# A minibinder against an Amycolatopsis SseB domain protein

The starting design was a 71-residue minibinder that laid its first strand alongside a strand of its target, an SseB protein N-terminal domain-containing protein from Amycolatopsis. All structures and binding effects described here were computed, not measured.

Target sequence: MEGQVGEPGSEPALVACAKDVLAGSRGLHDFGSVFARATIYGRRPAHPGVETVDVDGRGRWTFVFSTPQRLAAHAGDCDVYATTGADLLGQLPPGIGVMLDPDDRHRFAVLVGARRREEAG

Starting design: QLDVVFIPFDDELGIYIVEDEDGEGYPFVFKDKEKAERYFKELEEEFDVRLYYSKEEDAYYIVVDLPEELQ

Folding the sequences together gives this model.
Amino acid sequence: MEGQVGEPGSEPALVACAKDVLAGSRGLHDFGSVFARATIYGRRPAHPGVETVDVDGRGRWTFVFSTPQRLAAHAGDCDVYATTGADLLGQLPPGIGVMLDPDDRHRFAVLVGARRREEAG
Amino acid sequence: QLDVVFIPFDDELGIYIVEDEDGEGYPFVFKDKEKAERYFKELEEEFDVRLYYSKEEDAYYIVVDLPEELQ
Repeated sequence: MEGQVGEPGSEPALVACAKDVLAGSRGLHDFGSVFARATIYGRRPAHPGVETVDVDGRGRWTFVFSTPQRLAAHAGDCDVYATTGADLLGQLPPGIGVMLDPDDRHRFAVLVGARRREEAG
Repeated sequence: QLDVVFIPFDDELGIYIVEDEDGEGYPFVFKDKEKAERYFKELEEEFDVRLYYSKEEDAYYIVVDLPEELQ
């Protein structure tokens, strides 16, 4: 039977969008929209909140992953949370950066509370 | 809400805080001039960002500023 879609790509739409941005066919704003709706995975901390990493001289970051497999490749077997990008951003304390897929070429930093440009009056 | 920057970058942890007279910022490194300029052009429309070139590293940096109250 011809015309049936084979296996869906092994990659989520979020990763496809990230790669399209890297290739120049989509903009950063498009990535933001896709990220907000995407399911992302992280290591569930022992205490409530999000797990963060203090990078000496480089701020505080939480790592999130587009797939459970990427999380496992990074952190090994661990407790996992799953949420949407929008939900994560809504619960982050100010000054915490998000790193999507840190071990992949399509990695993205996500910075909440970035200073807006003042408009000329 | 909506003060969120999304940015790729070339180094896995080429992120550090830089301090200058305008406050602290996060630099993101790029090896490709055209990519750096493209992302900078997109971001500068809405955000307070700066673009630098380092001769020593032959690399471009986009610095994303954060307000002091977020430190």

Binder V5 and I7 made backbone hydrogen bonds with target L111 and A109, while binder F6 sat among target F31, G32, F35, F108 and V110. The binder's first helix covered target L28, and its Y26 and F28 rested on target W61 and L111. Several binder loops met the target's arginine-rich tail, G113 to R117.

## P to E at position 67

Per the model, this swap moved binding neither up nor down from the start. The glutamate kept the loop's contact with target R115 and added packing and a backbone hydrogen bond with target G113, to no evident benefit. It was not retained.

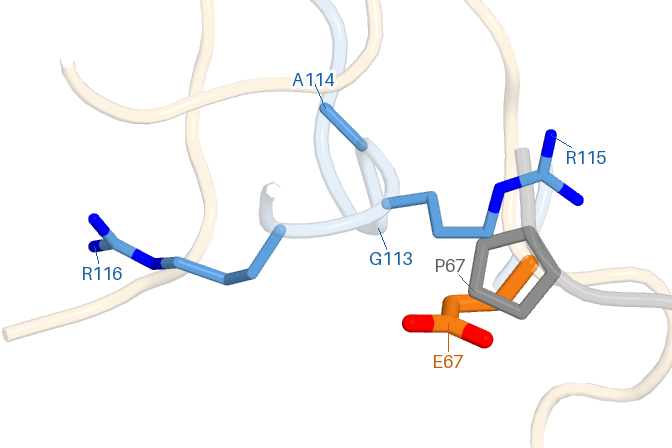
P to E at position 67, with the old side chain gray, the new one orange and target G113 to R116 blue. Each close-up shows one of several predicted models, with close polar atoms joined by dashes; the text counts only contacts that most of the models share.

## G to P at position 14

Introducing proline here left predicted affinity about the same. Neither residue held a steady target contact. Elsewhere, binder L2 reached target L89, while contacts with target R58 and R107 were lost. The starting design remained the current lead.

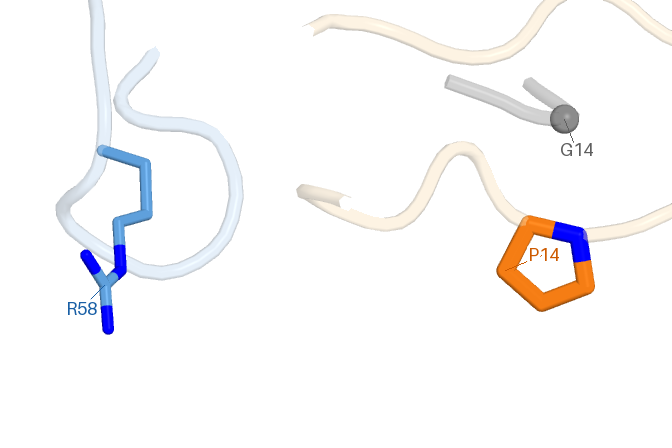
G to P at position 14, shown with target R58.

## E to S at position 12

The model returned essentially unaltered binding for serine, and it was set aside. This loop position had no lasting hold on the target before or after, which may explain the indifference.

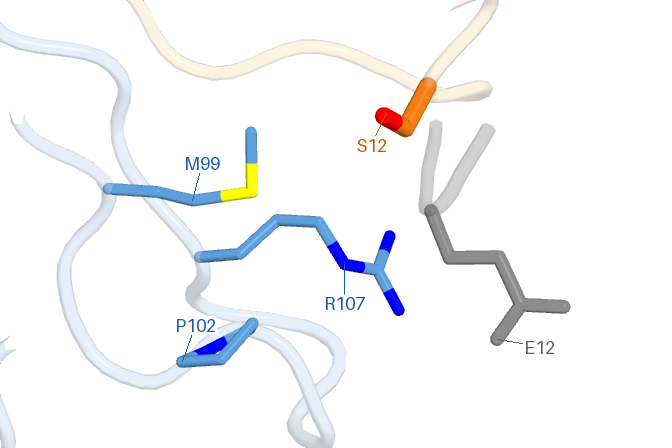
E to S at position 12, shown with target M99, P102 and R107.

## L to T at position 2

Assessed computationally, this design performed like the current lead. Neither leucine nor the smaller, polar threonine engaged the target consistently from this spot near the binder's N-terminus. Leucine stayed.

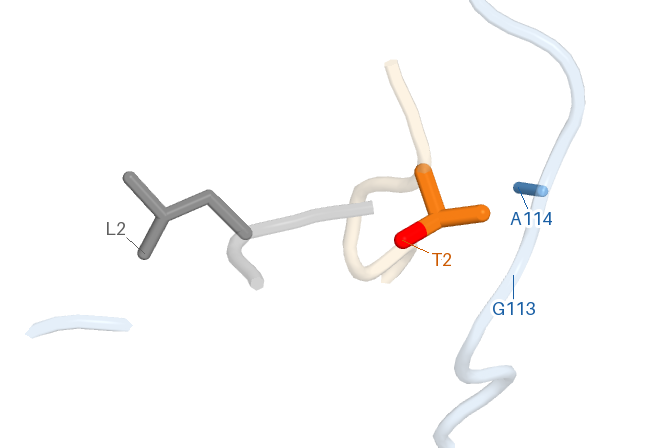
L to T at position 2, with the old binder overlaid on the new pose and target G113 and A114 drawn.

## Y to D at position 39 and F to W at position 47

In silico, this design's affinity fell far below that of the current lead. Binder Y39 had packed from the helix against target V21 and L28, and loop residue F47 against target A114. The new binder could not be placed reliably. A charge beside a hydrophobic patch or an oversized ring could each have been responsible, and both swaps were dropped.

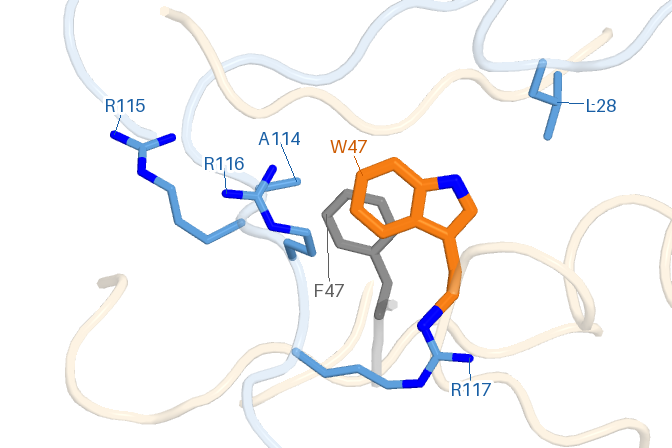
F to W at position 47, shown with target L28 and A114 to R117.

## F to V at position 6

Carrying valine in its first strand, the binder was expected to attach less firmly. Valine kept target F31, G32 and V110 and picked up L28, but no longer reached F35 or F108. The larger ring probably filled this aromatic pocket better, and phenylalanine stayed.

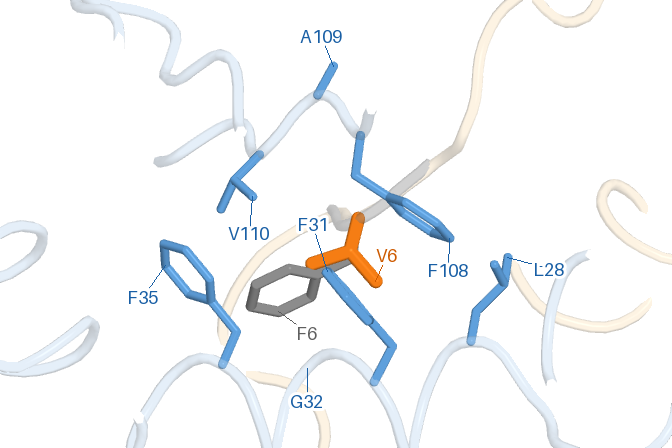
F to V at position 6, shown with target L28, F31, G32, F35, F108 and V110.

## Y to E at position 16 and L to M at position 66

Modelled binding moved upward with these loop swaps, and the design became the current lead. Binder E16 gave up the tyrosine's packing against target R58. The flexible M66 kept leucine's contacts with target A114 and R115 and added G113. Binder F9 also gained target W61 and F108. Neither swap was tried alone, so the credit could not be assigned.

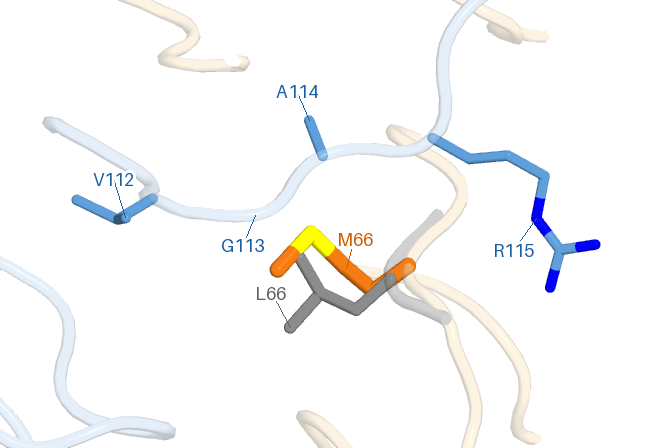
L to M at position 66, shown with target V112 to R115.

## R to L at position 38 and E to K at position 46

Introducing these helix swaps sharply lowered predicted affinity. Binder R38 had hydrogen-bonded to the backbone of target V21, and binder E46 had formed a salt bridge with target R116. No dependable pose emerged afterward. Leucine's side chain cannot make that hydrogen bond, and lysine might be repelled by the target's arginines, so either could have contributed. Both were discarded.

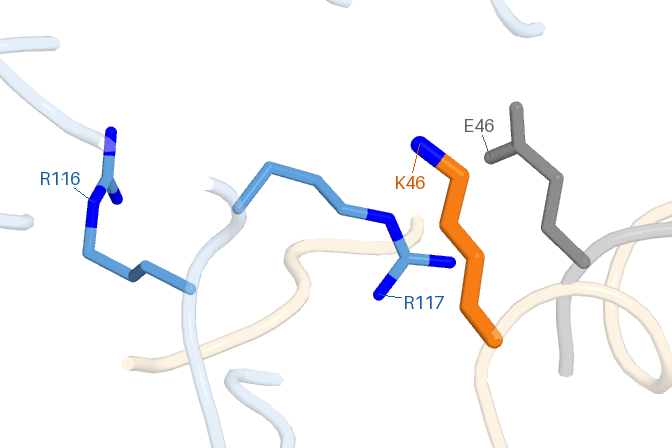
E to K at position 46, shown with target R116 and R117.

## I to G at position 15

The model reported improved binding for glycine, which joined the current lead. Isoleucine had lain against target M99, P102 and R107, whereas glycine hydrogen-bonded through its backbone to target R58. Binder V5 gained packing with target L111, though binder D3 lost its salt bridge to target R116. Glycine's freedom may have let the loop settle more comfortably.

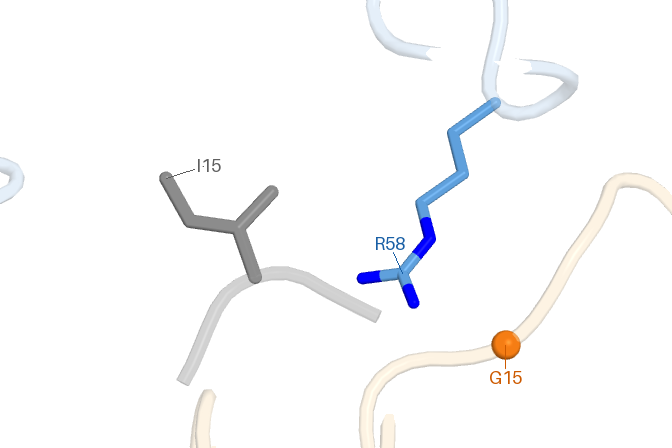
I to G at position 15, with the old binder overlaid on the new pose and target R58 drawn.

## G to P at position 14, beside G15

Assessed in this background, proline was predicted to outperform the current lead and was carried forward. It preserved a backbone hydrogen bond to target R58 and brought its nonpolar ring against target W61 and M99. The same swap had been neutral earlier, so its value apparently depended on the intervening changes, perhaps the neighbouring glycine.

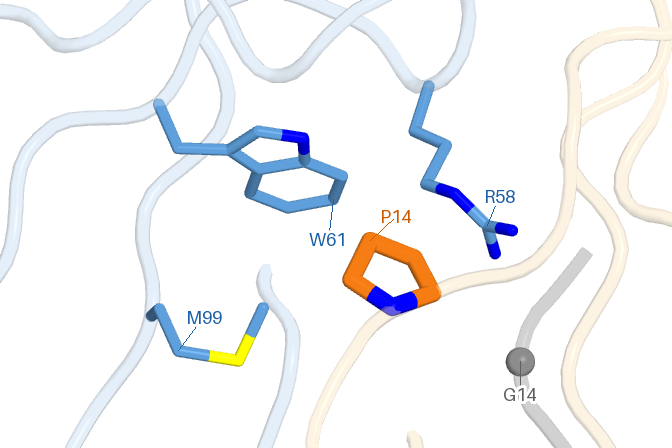
G to P at position 14, with the old binder overlaid on the new pose and target R58, W61 and M99 drawn.

## L to Q at position 2 and P to E at position 8

Computed affinity declined with this pair, and neither swap was kept. Binder Q2 gained a backbone hydrogen bond to target R116. Binder E8 retained proline's contacts with target L22 and F108 but lost L28, and binder F6 slipped off target F108. Placing a charge on that hydrophobic surface was a plausible cause, though it was not tested separately.

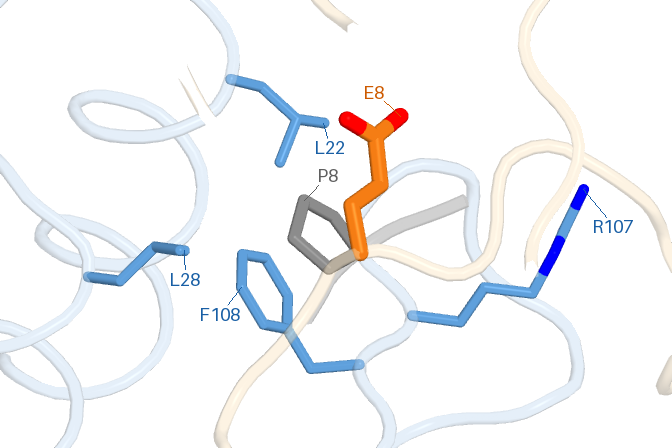
P to E at position 8, shown with target L22, L28, R107 and F108.

## E to N at position 12 and L to I at position 70

With these loop swaps, the binder was expected to hold about as firmly as before. Binder position 12 only grazed target R107 either way. Isoleucine lost leucine's contact with target P94, and binder D48 lost a salt bridge to target R115, at no apparent net cost. The current lead stood.

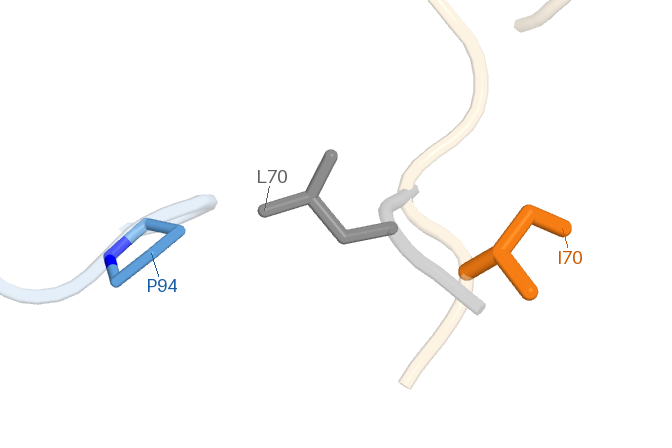
L to I at position 70, shown with target P94.

## P to E at position 67, revisited

Per the model, binding again stayed level with glutamate. As before, it kept target R115 and added a backbone hydrogen bond to target G113, suggesting that an extra bond need not bring a net gain. Proline remained.

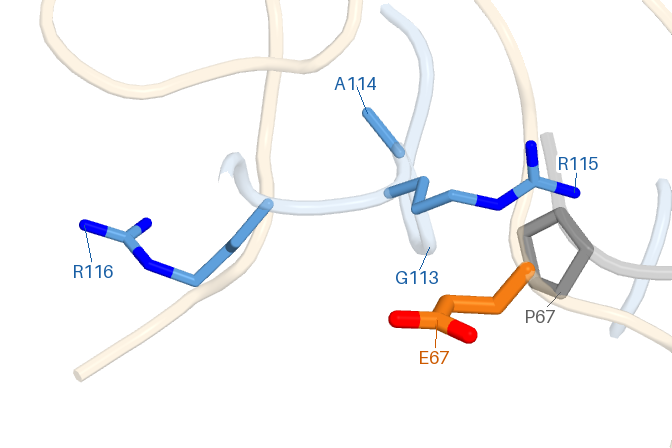
P to E at position 67, shown with target G113 to R116.

## L to V at position 2

Introducing valine kept predicted affinity roughly where it was, and the swap was not adopted. Like leucine and the earlier threonine, it made no persistent contact with the target.

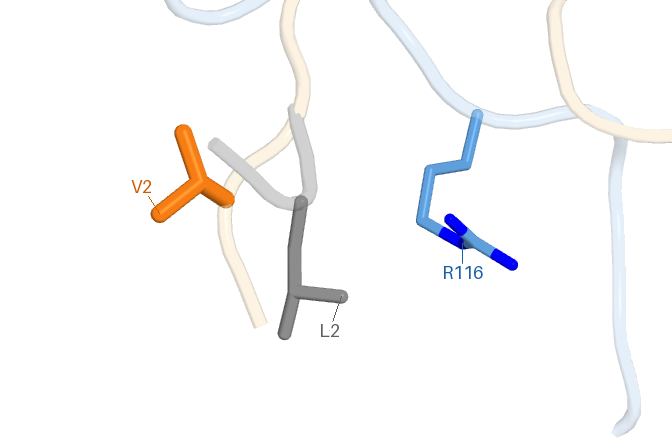
L to V at position 2, shown with target R116.

## I to M at position 7 and P to Q at position 14

The model gave severely impaired binding for this design, which was dropped. Binder M7 maintained the strand's backbone bond with target A109. Binder Q14 merely brushed target R58, losing proline's hydrogen bond there and its packing with target W61 and M99. Binder F28 also left target W61. These losses pointed toward position 14, without clearing the methionine.

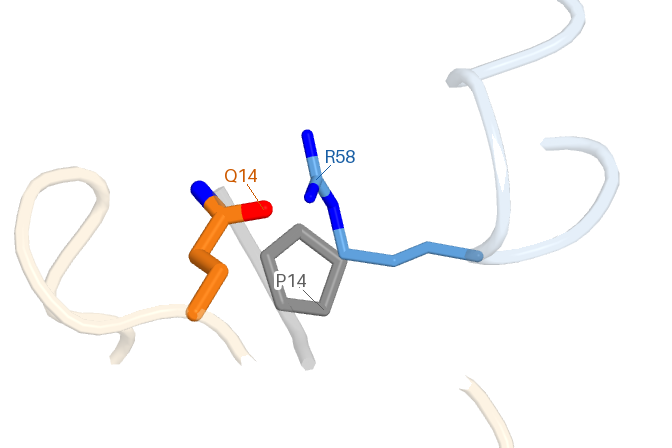
P to Q at position 14, with the old binder overlaid on the new pose and target R58 drawn.

## E to K at position 16 and E to N at position 44

In the predictions, this design performed like the current lead and did not replace it. Binder K16 still lay against target R58 but lost the salt bridge that glutamate had by then formed. In the helix, binder N44 added a hydrogen bond to target R117. The effects may have cancelled, or both may have been small.

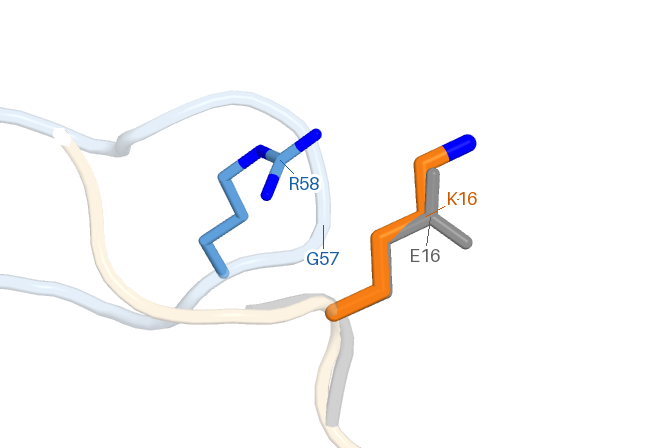
E to K at position 16, shown with target G57 and R58.

## F to P at position 9 and D to F at position 65

In silico, affinity improved, and this design became the current lead. Binder P9 kept the packing with target M99 and A109, and traded packing against target R107 for a backbone hydrogen bond to it. At binder strand position 65, the backbone partner shifted from target R115 to A114. Binder D3 likewise moved its salt bridge from target R116 to R115, and binder L2 met target V112. A stiffer loop, a repositioned target tail or both could have helped.

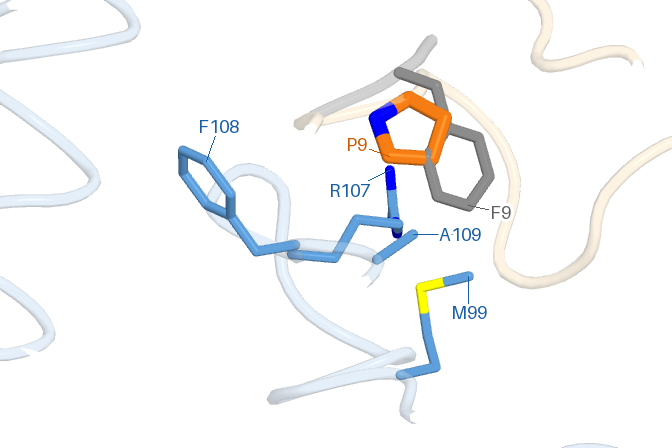
F to P at position 9, shown with target M99, R107, F108 and A109.

## E to D at position 12 and L to I at position 43

Carrying these swaps, the binder was expected to attach about equally firmly, and neither was kept. Binder D12 still touched target P102 near the like-charged D103, and helix residue I43 still covered target L28. Similar chemistry apparently gave a similar interface.

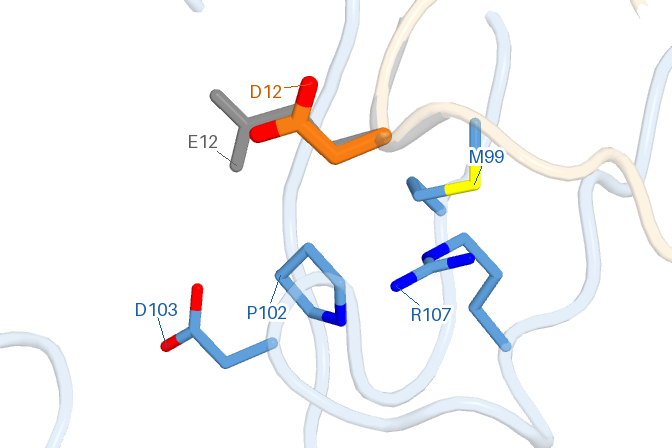
E to D at position 12, shown with target M99, P102, D103 and R107.

## The resulting design

The best design combined F to P at position 9, G to P at position 14, I to G at position 15, Y to E at position 16, D to F at position 65 and L to M at position 66. It was predicted to bind far better than the start, with a confidently modelled interface.

Final design: QLDVVFIPPDDELPGEIVEDEDGEGYPFVFKDKEKAERYFKELEEEFDVRLYYSKEEDAYYIVVFMPEELQ

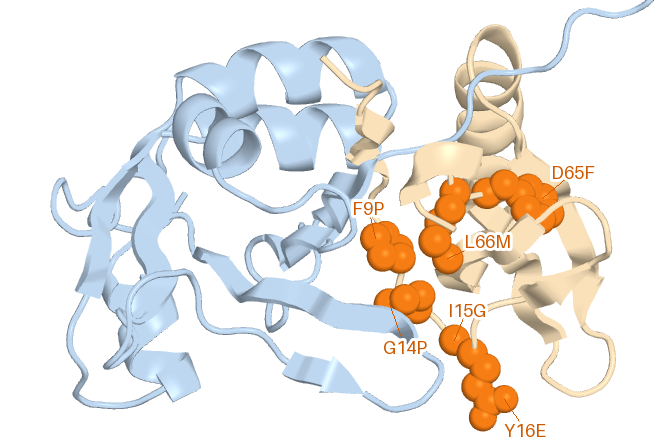
The final complex, with the target pale blue, the binder pale orange and side chains that differ from the start as orange spheres.

## What this target wants from a binder

The predictions favored backbone pairing from binder positions 5 and 7 to target L111 and A109, with a large aromatic side chain at binder position 6. Nonpolar packing surrounded this strand: binder P8, Y39 and L43 covered target L28, while binder Y26 and F28, never varied, covered target W61 and L111.

In the loop after the strand, the model preferred glycine at position 15 and, in that background, proline at 14 against target W61. Proline at 9 was favored together with F65, and E16 together with M66. The target's tail was held largely by backbone bonds from binder positions 3, 44, 46, 48 and 65. Swaps at binder positions 2, 12 and 67 offered no predicted gain.

The predictions argued most directly against shrinking binder F6. On the weaker evidence of paired swaps, they also discouraged acidic residues at binder positions 8 and 39, lysine at 46 and glutamine at 14, with the accompanying Q2, W47, L38 and M7 still under suspicion.